The target is holo-[acyl-carrier-protein] synthase from Clostridiaceae, the enzyme that attaches a phosphopantetheine arm to acyl carrier protein.

Target sequence: MIYGIGTDIIEIQRIQKAIQKNSFLQKIFTQQEIQYFHKKGNHSETLAGIFSAKEAVAKAIGIGFRGFSPIDIEIYHNEQNKPFIKLSPKLQLILHQMDIQNEQFFVSISHCHQYATAFVLLNTL

The binder is an antibody Fv, starting as: VH: EVQLVESGGGLIQPGGSLRLSCAASGLDDYQNNLHWVRQAPGKGLEWVSVLDYLLEKNYADSVKGRFTISRNNSKNTLYLQMNSLRAEDTAIYYCARGRDKAIRSWGQGTLVTVSS VL: DIQMTQSPSSVSASVGDRVTITCRASQGIGNNLAWYQQKPGKAPQLLIYAASNLHSGVPPRFSGSGSGTDFTLTITSLQPEDFASYYCQQSTRDPRFTFGGGTKVEIK

The two are predicted to dock like this:
Amino acid sequence: MIYGIGTDIIEIQRIQKAIQKNSFLQKIFTQQEIQYFHKKGNHSETLAGIFSAKEAVAKAIGIGFRGFSPIDIEIYHNEQNKPFIKLSPKLQLILHQMDIQNEQFFVSISHCHQYATAFVLLNTL
Amino acid sequence: EVQLVESGGGLIQPGGSLRLSCAASGLDDYQNNLHWVRQAPGKGLEWVSVLDYLLEKNYADSVKGRFTISRNNSKNTLYLQMNSLRAEDTAIYYCARGRDKAIRSWGQGTLVTVSS
Amino acid sequence: DIQMTQSPSSVSASVGDRVTITCRASQGIGNNLAWYQQKPGKAPQLLIYAASNLHSGVPPRFSGSGSGTDFTLTITSLQPEDFASYYCQQSTRDPRFTFGGGTKVEIK
Repeated sequence: MIYGIGTDIIEIQRIQKAIQKNSFLQKIFTQQEIQYFHKKGNHSETLAGIFSAKEAVAKAIGIGFRGFSPIDIEIYHNEQNKPFIKLSPKLQLILHQMDIQNEQFFVSISHCHQYATAFVLLNTL
Repeated sequence: EVQLVESGGGLIQPGGSLRLSCAASGLDDYQNNLHWVRQAPGKGLEWVSVLDYLLEKNYADSVKGRFTISRNNSKNTLYLQMNSLRAEDTAIYYCARGRDKAIRSWGQGTLVTVSS
Repeated sequence: DIQMTQSPSSVSASVGDRVTITCRASQGIGNNLAWYQQKPGKAPQLLIYAASNLHSGVPPRFSGSGSGTDFTLTITSLQPEDFASYYCQQSTRDPRFTFGGGTKVEIK
């Protein structure tokens, strides 16, 4: 059963400026996401896409970033660069308290020159 | 719960400078936009400035070039540096927290009087 | 910037009356409108966001309606504690907010 959907769009330049501050970079993105960013050539659209995906996950859950933060949502990629979602133990507990069990997230990320966007579907029993 | 406490208001002559402070508690750094909103005596609310959660700054045209918004993350303190003050800048200045396209928390305000 | 025109500027009403306040935007803002209540000597407080959603703890006698350019705040049974000024505020795309001029609601 579809529990929720979320979408987000962000200007890549806003993320480009924000990540120049190391405190923002480290607070928002996991080390795995930062390593992926470096592996892909340090292109701001990579992190802008990941950021949009985190925002879209929060929208699909429907409570915003209440009780958790963007770092509790990790976007990772397989060898074909397909994105997947991993939640921290803290966020998993929050979903359990909301009676959201056996959650499955699906994500798609796209960008053009100026914008990055993500779409998230949250499926559950 | 979010608490916002402004300070630094007072009496200043035209052309002078003043820095307002807003001590914040209960704030997270994510998704909070931090605003200054002012209200001249007997008048309505006027938006002044924002520092958004992506660290971008915006200003009302009436204060652009004269006012600077900033924050100190280690102290959870928002600042408004006001230069080249004018009589029309006389107001109660509120610190405010915006989230989800609305102001969700307000401070008590601090009075700035610009007068000869 | 988007101009917000609020009317009336003041209204006198009795306890139990229905009070209607309107807000008009100079261009379409979808449902990106909030309403605030400000009691004398106090900071404003959020009443309504997204045109029609009551903020937590707001009594159900308050309601908001409208979309696009024309918006209404309604108090269906005015109470003594509702004596205050009311402001609308647009929040379209930019973090740049614009407030209406305010409406003072006087009891009696």

The site is largely helical, with a strand residue (Ile10) and loop residues (Lys21, Gly64 to Gly67) alongside. It mixes hydrophobic side chains, including Phe24, Ile28, Phe51, Phe65 and Pro70, with the charges of Arg14, Lys21, Lys27, Glu55 and Arg66.

Binder residues carry H: or L: for the heavy or light chain and are numbered sequentially along each; unprefixed residues are the target's. Each candidate is built on and compared with the template, the best design so far. All structures and outcomes here are computed predictions about the interface, not measurements.

## Candidate 1

H:Leu54→Gln replaces a leucine that rests against target Arg14, Phe24 and Phe51. The swap is predicted to impair binding. No reliable pose emerges, but a polar amide probably suits the two aromatic rings poorly.

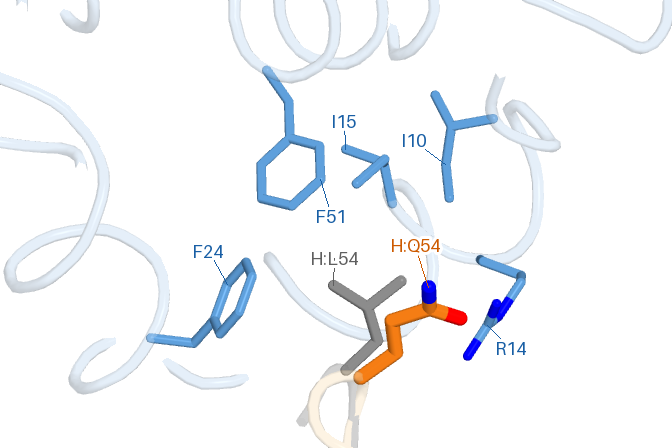
H:Leu54→Gln overlaid on the template's pose, with the old side chain gray, the new one orange, and target residues including Arg14, Phe24 and Phe51 blue. In every panel, a dashed line is a polar contact in that particular model; the text counts only contacts that most of the models share.

## Candidate 2

H:Tyr30→Phe, H:Asp52→Ser and H:Leu54→His alter, respectively, packing against Phe65 and Pro70, a salt bridge to Arg14, and the contact with Arg14, Phe24 and Phe51. Predicted affinity is lower. The binder's placement is uncertain, and the three effects cannot be separated.

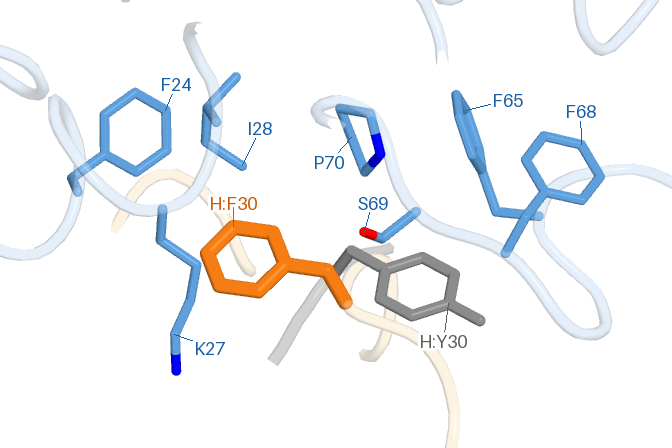
H:Tyr30→Phe overlaid on the template's pose, near target Ile28, Phe65 and Pro70.

## Candidate 3

This candidate combines H:Asp52→Asn, H:Leu55→Glu and L:His55→Gln. The aspartate pairs with Arg14, the leucine lies against Lys21 and Phe24, and the histidine has no stable target contact. Together the swaps are predicted to improve binding, and this becomes the template.

H:Glu55 forms a salt bridge with Lys21, while H:Asn52 only grazes Arg14 and L:Gln55 stays uninvolved. Elsewhere, H:Tyr30 gains a hydrogen bond to target Glu55, H:Glu56 loses its packing against Arg14, and H:Arg71 nears the like-charged Lys27. The new polar bonds may outweigh the losses.

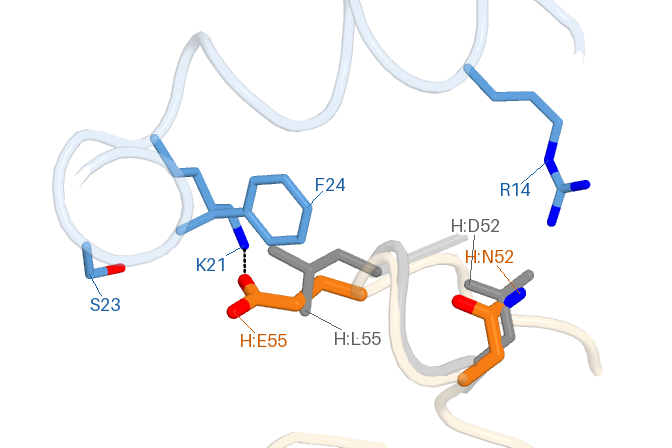
H:Leu55→Glu and H:Asp52→Asn with target Arg14, Lys21 and Phe24.

## Candidate 4

H:Gln31→Arg replaces a hydrogen-bond partner of target Glu55. The swap is expected to enhance affinity and is carried forward. The arginine makes a salt bridge with that glutamate and lies against Phe65, while H:Asp29 gains a hydrogen bond to the Phe65 backbone. A long, positive side chain plausibly serves both the acid and the ring.

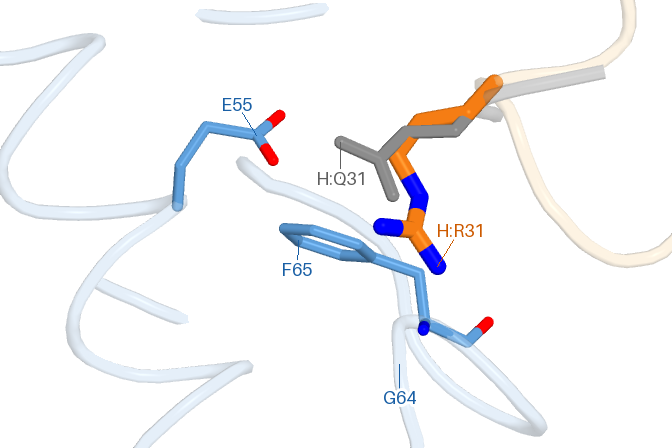
H:Gln31→Arg with target Glu55, Gly64 and Phe65.

## Candidate 5

H:Asp28→Ser changes a residue that brushes Phe65 and Gly67, and H:Leu54→Ile changes the one against Arg14, Phe24 and Phe51. The pair is predicted to diminish binding. Both new residues keep the same partners, so the contacts do not explain the loss.

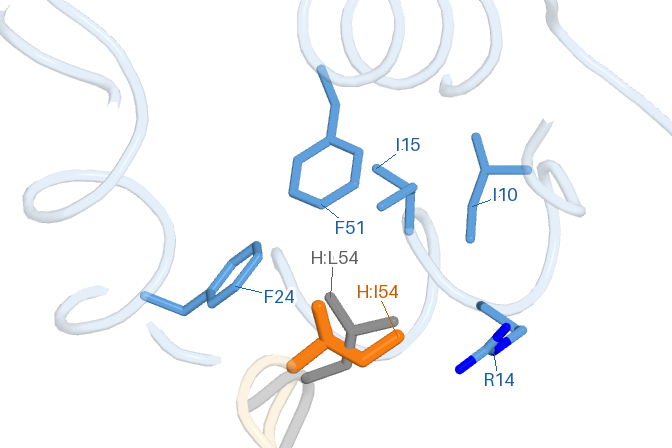
H:Leu54→Ile with target Arg14, Phe24 and Phe51.

## Candidate 6

H:Tyr30→Leu comes with H:Leu54→Tyr. The original tyrosine touches Ile28, Phe65 and Pro70 and hydrogen-bonds to target Glu55; the original leucine meets Arg14, Phe24 and Phe51. Predicted affinity is far lower, with no dependable pose. Losing a ring and hydroxyl at one position and crowding the other could both contribute.

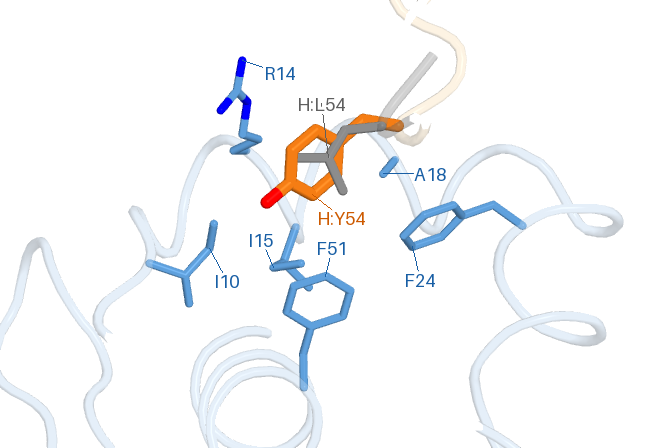
H:Leu54→Tyr with target Arg14, Ala18, Phe24 and Phe51.

## Candidate 7

The swaps are H:Arg31→Phe, H:Leu54→Val and H:Glu55→Val. The charged residues pair with target Glu55 and Lys21, respectively, and the leucine covers Phe24 and Phe51. The set is predicted to be severely damaging. Its geometry is unresolved, but the cost may come from giving up two salt bridges while shortening a hydrophobic contact.

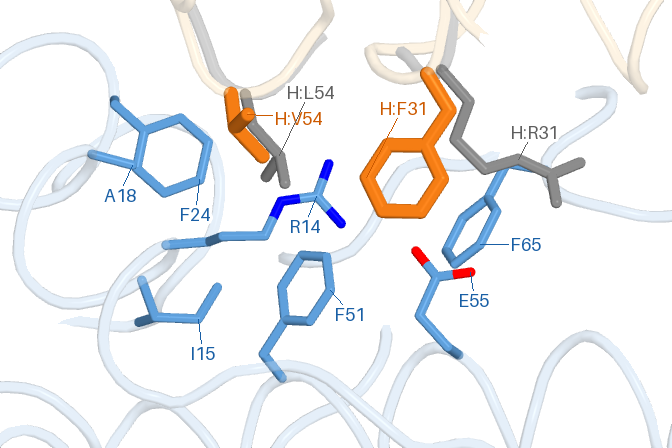
H:Leu54→Val and H:Arg31→Phe overlaid on the template's pose, near target Phe24, Phe51, Glu55 and Phe65.

## Candidate 8

H:Tyr30→Phe and H:Glu56→Gln alter residues that bond to target Glu55 and Arg14, respectively. They are expected to reduce affinity sharply, and no trustworthy pose results. Both swaps roughly preserve shape, which points to the missing hydroxyl, the missing charge, or both.

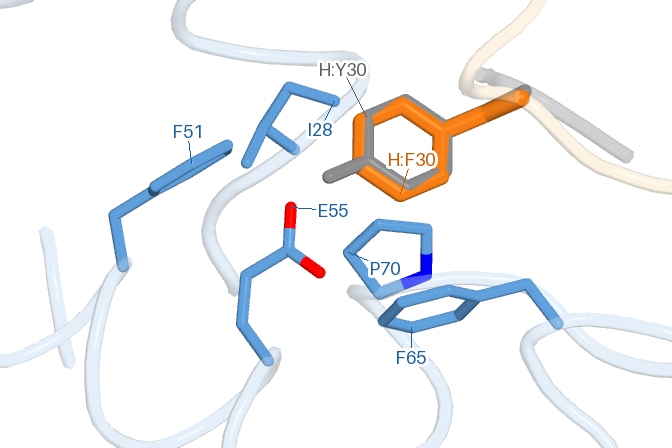
H:Tyr30→Phe with target Ile28, Glu55, Phe65 and Pro70.

## Candidate 9

H:Asn33→Gln lengthens a side chain with no lasting target contact. It is predicted to be tolerated, with essentially unchanged binding, and the template stays. The glutamine does not engage the target either, which probably explains the neutral result.

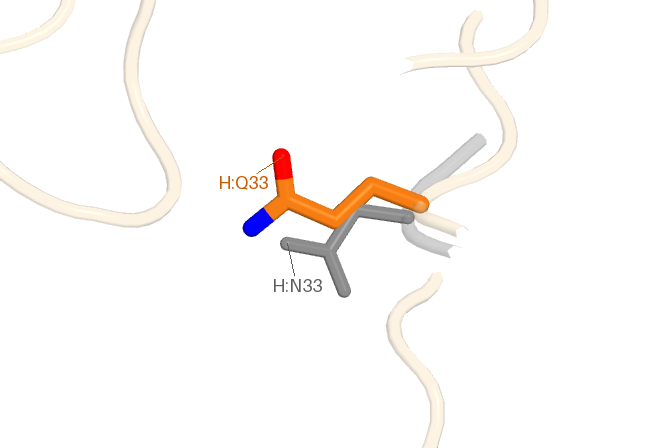
H:Asn33→Gln, with no target residue close enough to draw.

## Candidate 10

H:Asp29→Tyr, H:Leu54→Tyr and H:Glu55→Leu come together. The aspartate touches Phe65 and bonds to its backbone, the leucine meets Arg14, Phe24 and Phe51, and the glutamate pairs with Lys21. The combination is predicted to impair binding greatly. The complex cannot be placed reliably; two lost polar interactions and added bulk are plausible causes.

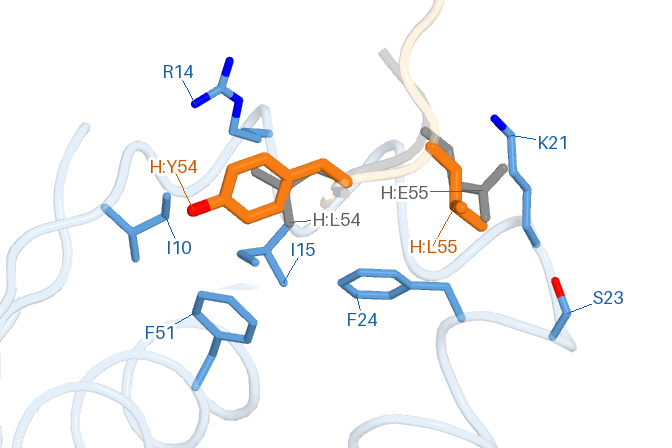
H:Leu54→Tyr and H:Glu55→Leu with target Arg14, Lys21, Phe24 and Phe51.

## Candidate 11

H:Leu54→Phe enlarges the residue against Arg14, Phe24 and Phe51, while H:Arg99→Tyr replaces a positive charge near Arg66. Predicted affinity is lower. The phenylalanine keeps the leucine's partners and adds Ile10, and the tyrosine skims Arg66. The ring at H:54 may fit less well despite reaching further, though the tyrosine could also be responsible.

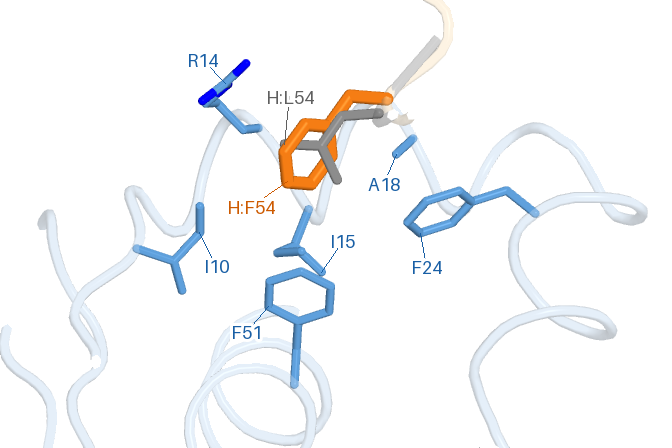
H:Leu54→Phe with target Ile10, Arg14, Phe24 and Phe51.

## Candidate 12

H:Tyr30→Phe and H:Glu55→Asp change the hydrogen-bond partner of target Glu55 and the salt-bridge partner of Lys21. The swaps are predicted to diminish binding.

H:Phe30 still touches Ile28, Phe65 and Pro70 but lacks the hydrogen bond. H:Asp55 keeps the salt bridge without packing against Lys21, and H:Asp29 loses its bond to the Phe65 backbone. The hydroxyl and the glutamate's length may both matter.

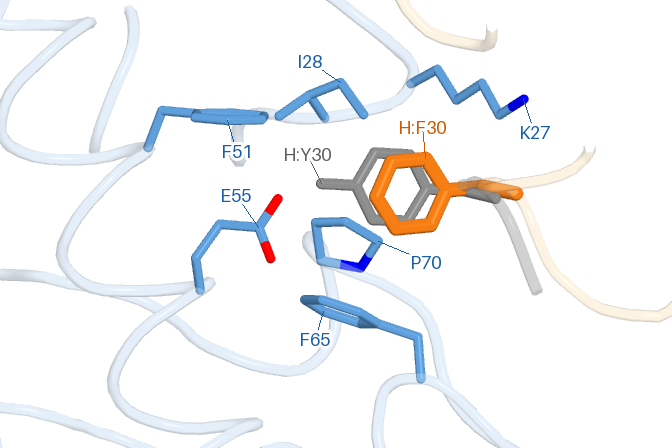
H:Tyr30→Phe beside target Ile28, Glu55, Phe65 and Pro70.

## Candidate 13

H:Gly98→Ala, H:Ile103→Val and L:Gln55→His all affect residues without persistent target contacts. Predicted affinity is about the same, so the template is kept. The replacements also stay out of the interface. Restoring the histidine at no evident cost suggests that the heavy-chain swaps drive candidate 3's gain.

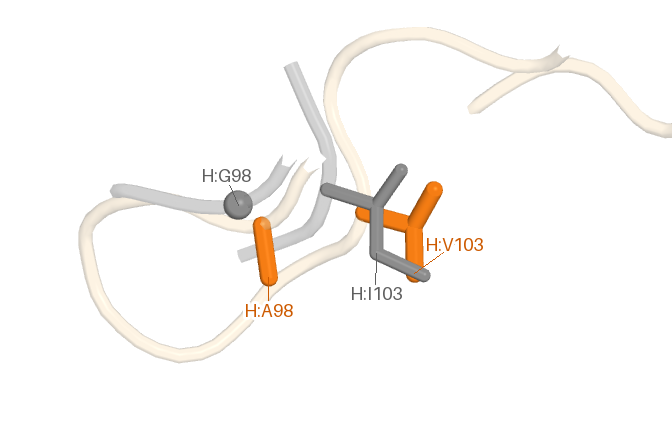
H:Gly98→Ala and H:Ile103→Val, with no target residue within drawing range.

## Candidate 14

H:Arg31→Tyr replaces the residue that pairs with target Glu55 and leans on Phe65. This is expected to reduce affinity. The tyrosine hardly reaches either, and H:Asp29 loses both its packing and its hydrogen bond with Phe65. A new salt bridge from L:Asp94 to Arg14 apparently fails to compensate.

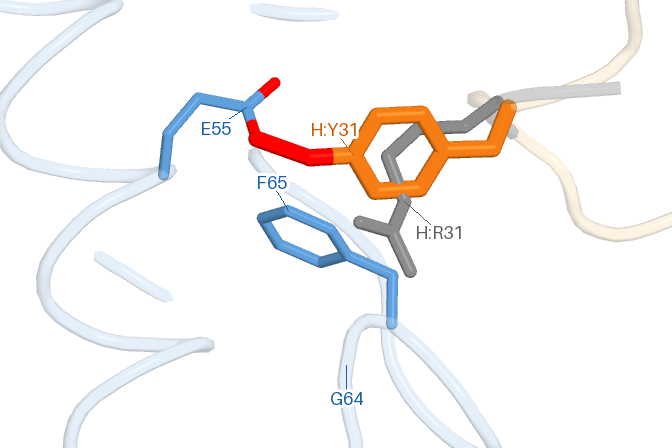
H:Arg31→Tyr with target Glu55, Gly64 and Phe65.

## Candidate 15

H:Arg99→Leu replaces the arginine near Arg66, and L:Phe97→Leu replaces a residue with no regular target contact. The pair is predicted to boost binding and enters the template.

Neither leucine holds a target contact, but H:Asp28 gains a hydrogen bond to the Gly67 backbone. Relief of repulsion with Arg66 is a plausible reason. However, neither swap is tested alone, and candidate 11 removes the same charge without a net gain.

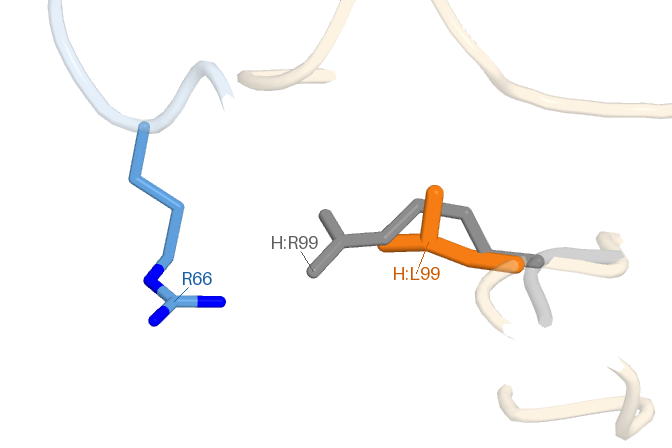
H:Arg99→Leu with target Arg66.

## Candidate 16

H:Arg31→Asn accompanies H:Glu56→Arg. In this template, the arginine's steady contact is with Phe65, and the glutamate both lies against Arg14 and forms a salt bridge with it. Predicted affinity is much lower. No pose is convincing, but a positive charge facing Arg14 probably repels it, and asparagine may be too short to cover Phe65.

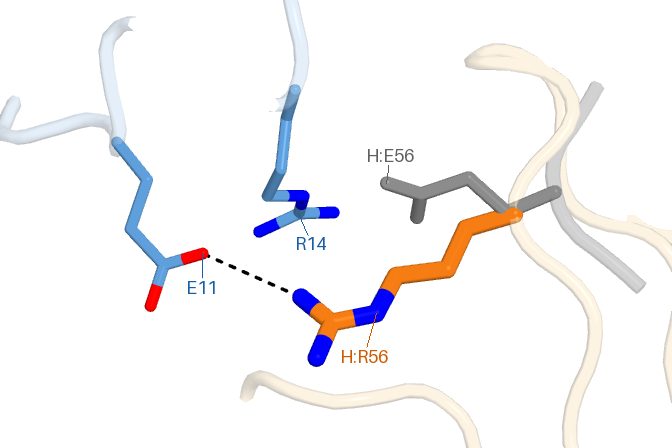
H:Glu56→Arg with target Glu11 and Arg14.

## Candidate 17

H:Asp28→Ser is paired with H:Leu54→Glu. The aspartate now touches Arg66 and bonds to the Gly67 backbone, while the leucine still meets Arg14, Phe24 and Phe51. The swaps are predicted to be strongly damaging, and the pose is uncertain. Burying a charge against two aromatic rings is likely costly, and serine may lose the loop contacts.

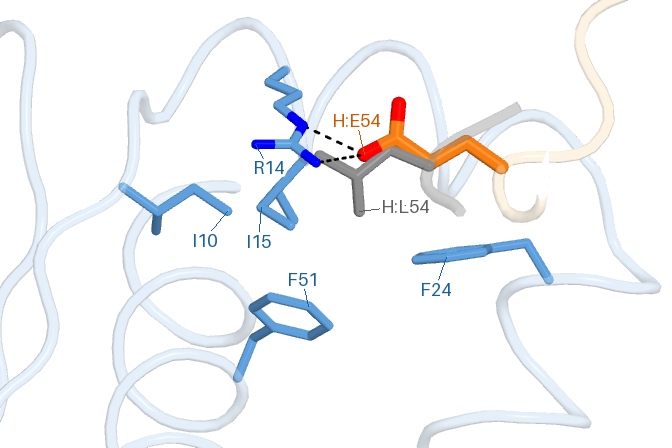
H:Leu54→Glu with target Arg14, Phe24 and Phe51.

## The resulting design

Candidate 15 is the best overall, with predicted affinity far higher than the starting design's and a confidently modelled interface. It carries H:Gln31→Arg, H:Asp52→Asn, H:Leu55→Glu, H:Arg99→Leu, L:His55→Gln and L:Phe97→Leu.

Final sequence: VH: EVQLVESGGGLIQPGGSLRLSCAASGLDDYRNNLHWVRQAPGKGLEWVSVLNYLEEKNYADSVKGRFTISRNNSKNTLYLQMNSLRAEDTAIYYCARGLDKAIRSWGQGTLVTVSS VL: DIQMTQSPSSVSASVGDRVTITCRASQGIGNNLAWYQQKPGKAPQLLIYAASNLQSGVPPRFSGSGSGTDFTLTITSLQPEDFASYYCQQSTRDPRLTFGGGTKVEIK

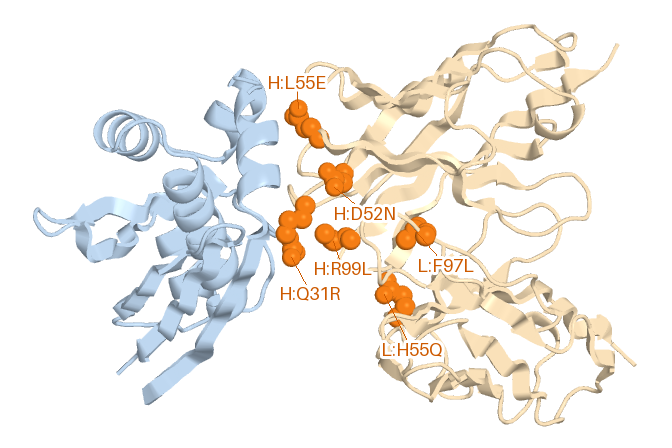
The whole final complex, with the target pale blue, the binder pale orange, and side chains that differ from the start as orange spheres.

## What the predictions favor

The first two heavy-chain binding loops carry the modelled interface. In the first, the predictions favor arginine at H:31 over glutamine or tyrosine, each compared through a single swap. It lies against Phe65 and can pair with target Glu55, although that bridge is not a steady feature of the final model. Tyrosine at H:30 offers a ring to Ile28, Phe65 and Pro70 and a hydrogen bond to target Glu55. Aspartates at H:28 and H:29 hold the backbone of Gly67 and Phe65.

In the second loop, the predictions favor leucine at H:54 against Arg14, Phe24 and Phe51, followed by glutamates at H:55 and H:56 to meet Lys21 and Arg14. Every candidate with a polar, charged, aromatic or beta-branched replacement at H:54 has lower predicted affinity, though only glutamine is tested alone.

The remaining cautions rest on combined swaps. The predictions argue against removing the H:Tyr30 hydroxyl, shortening or neutralizing H:Glu55, and neutralizing or reversing the charge of H:Glu56. More tentatively, they favor keeping positive charge at H:99 away from Arg66.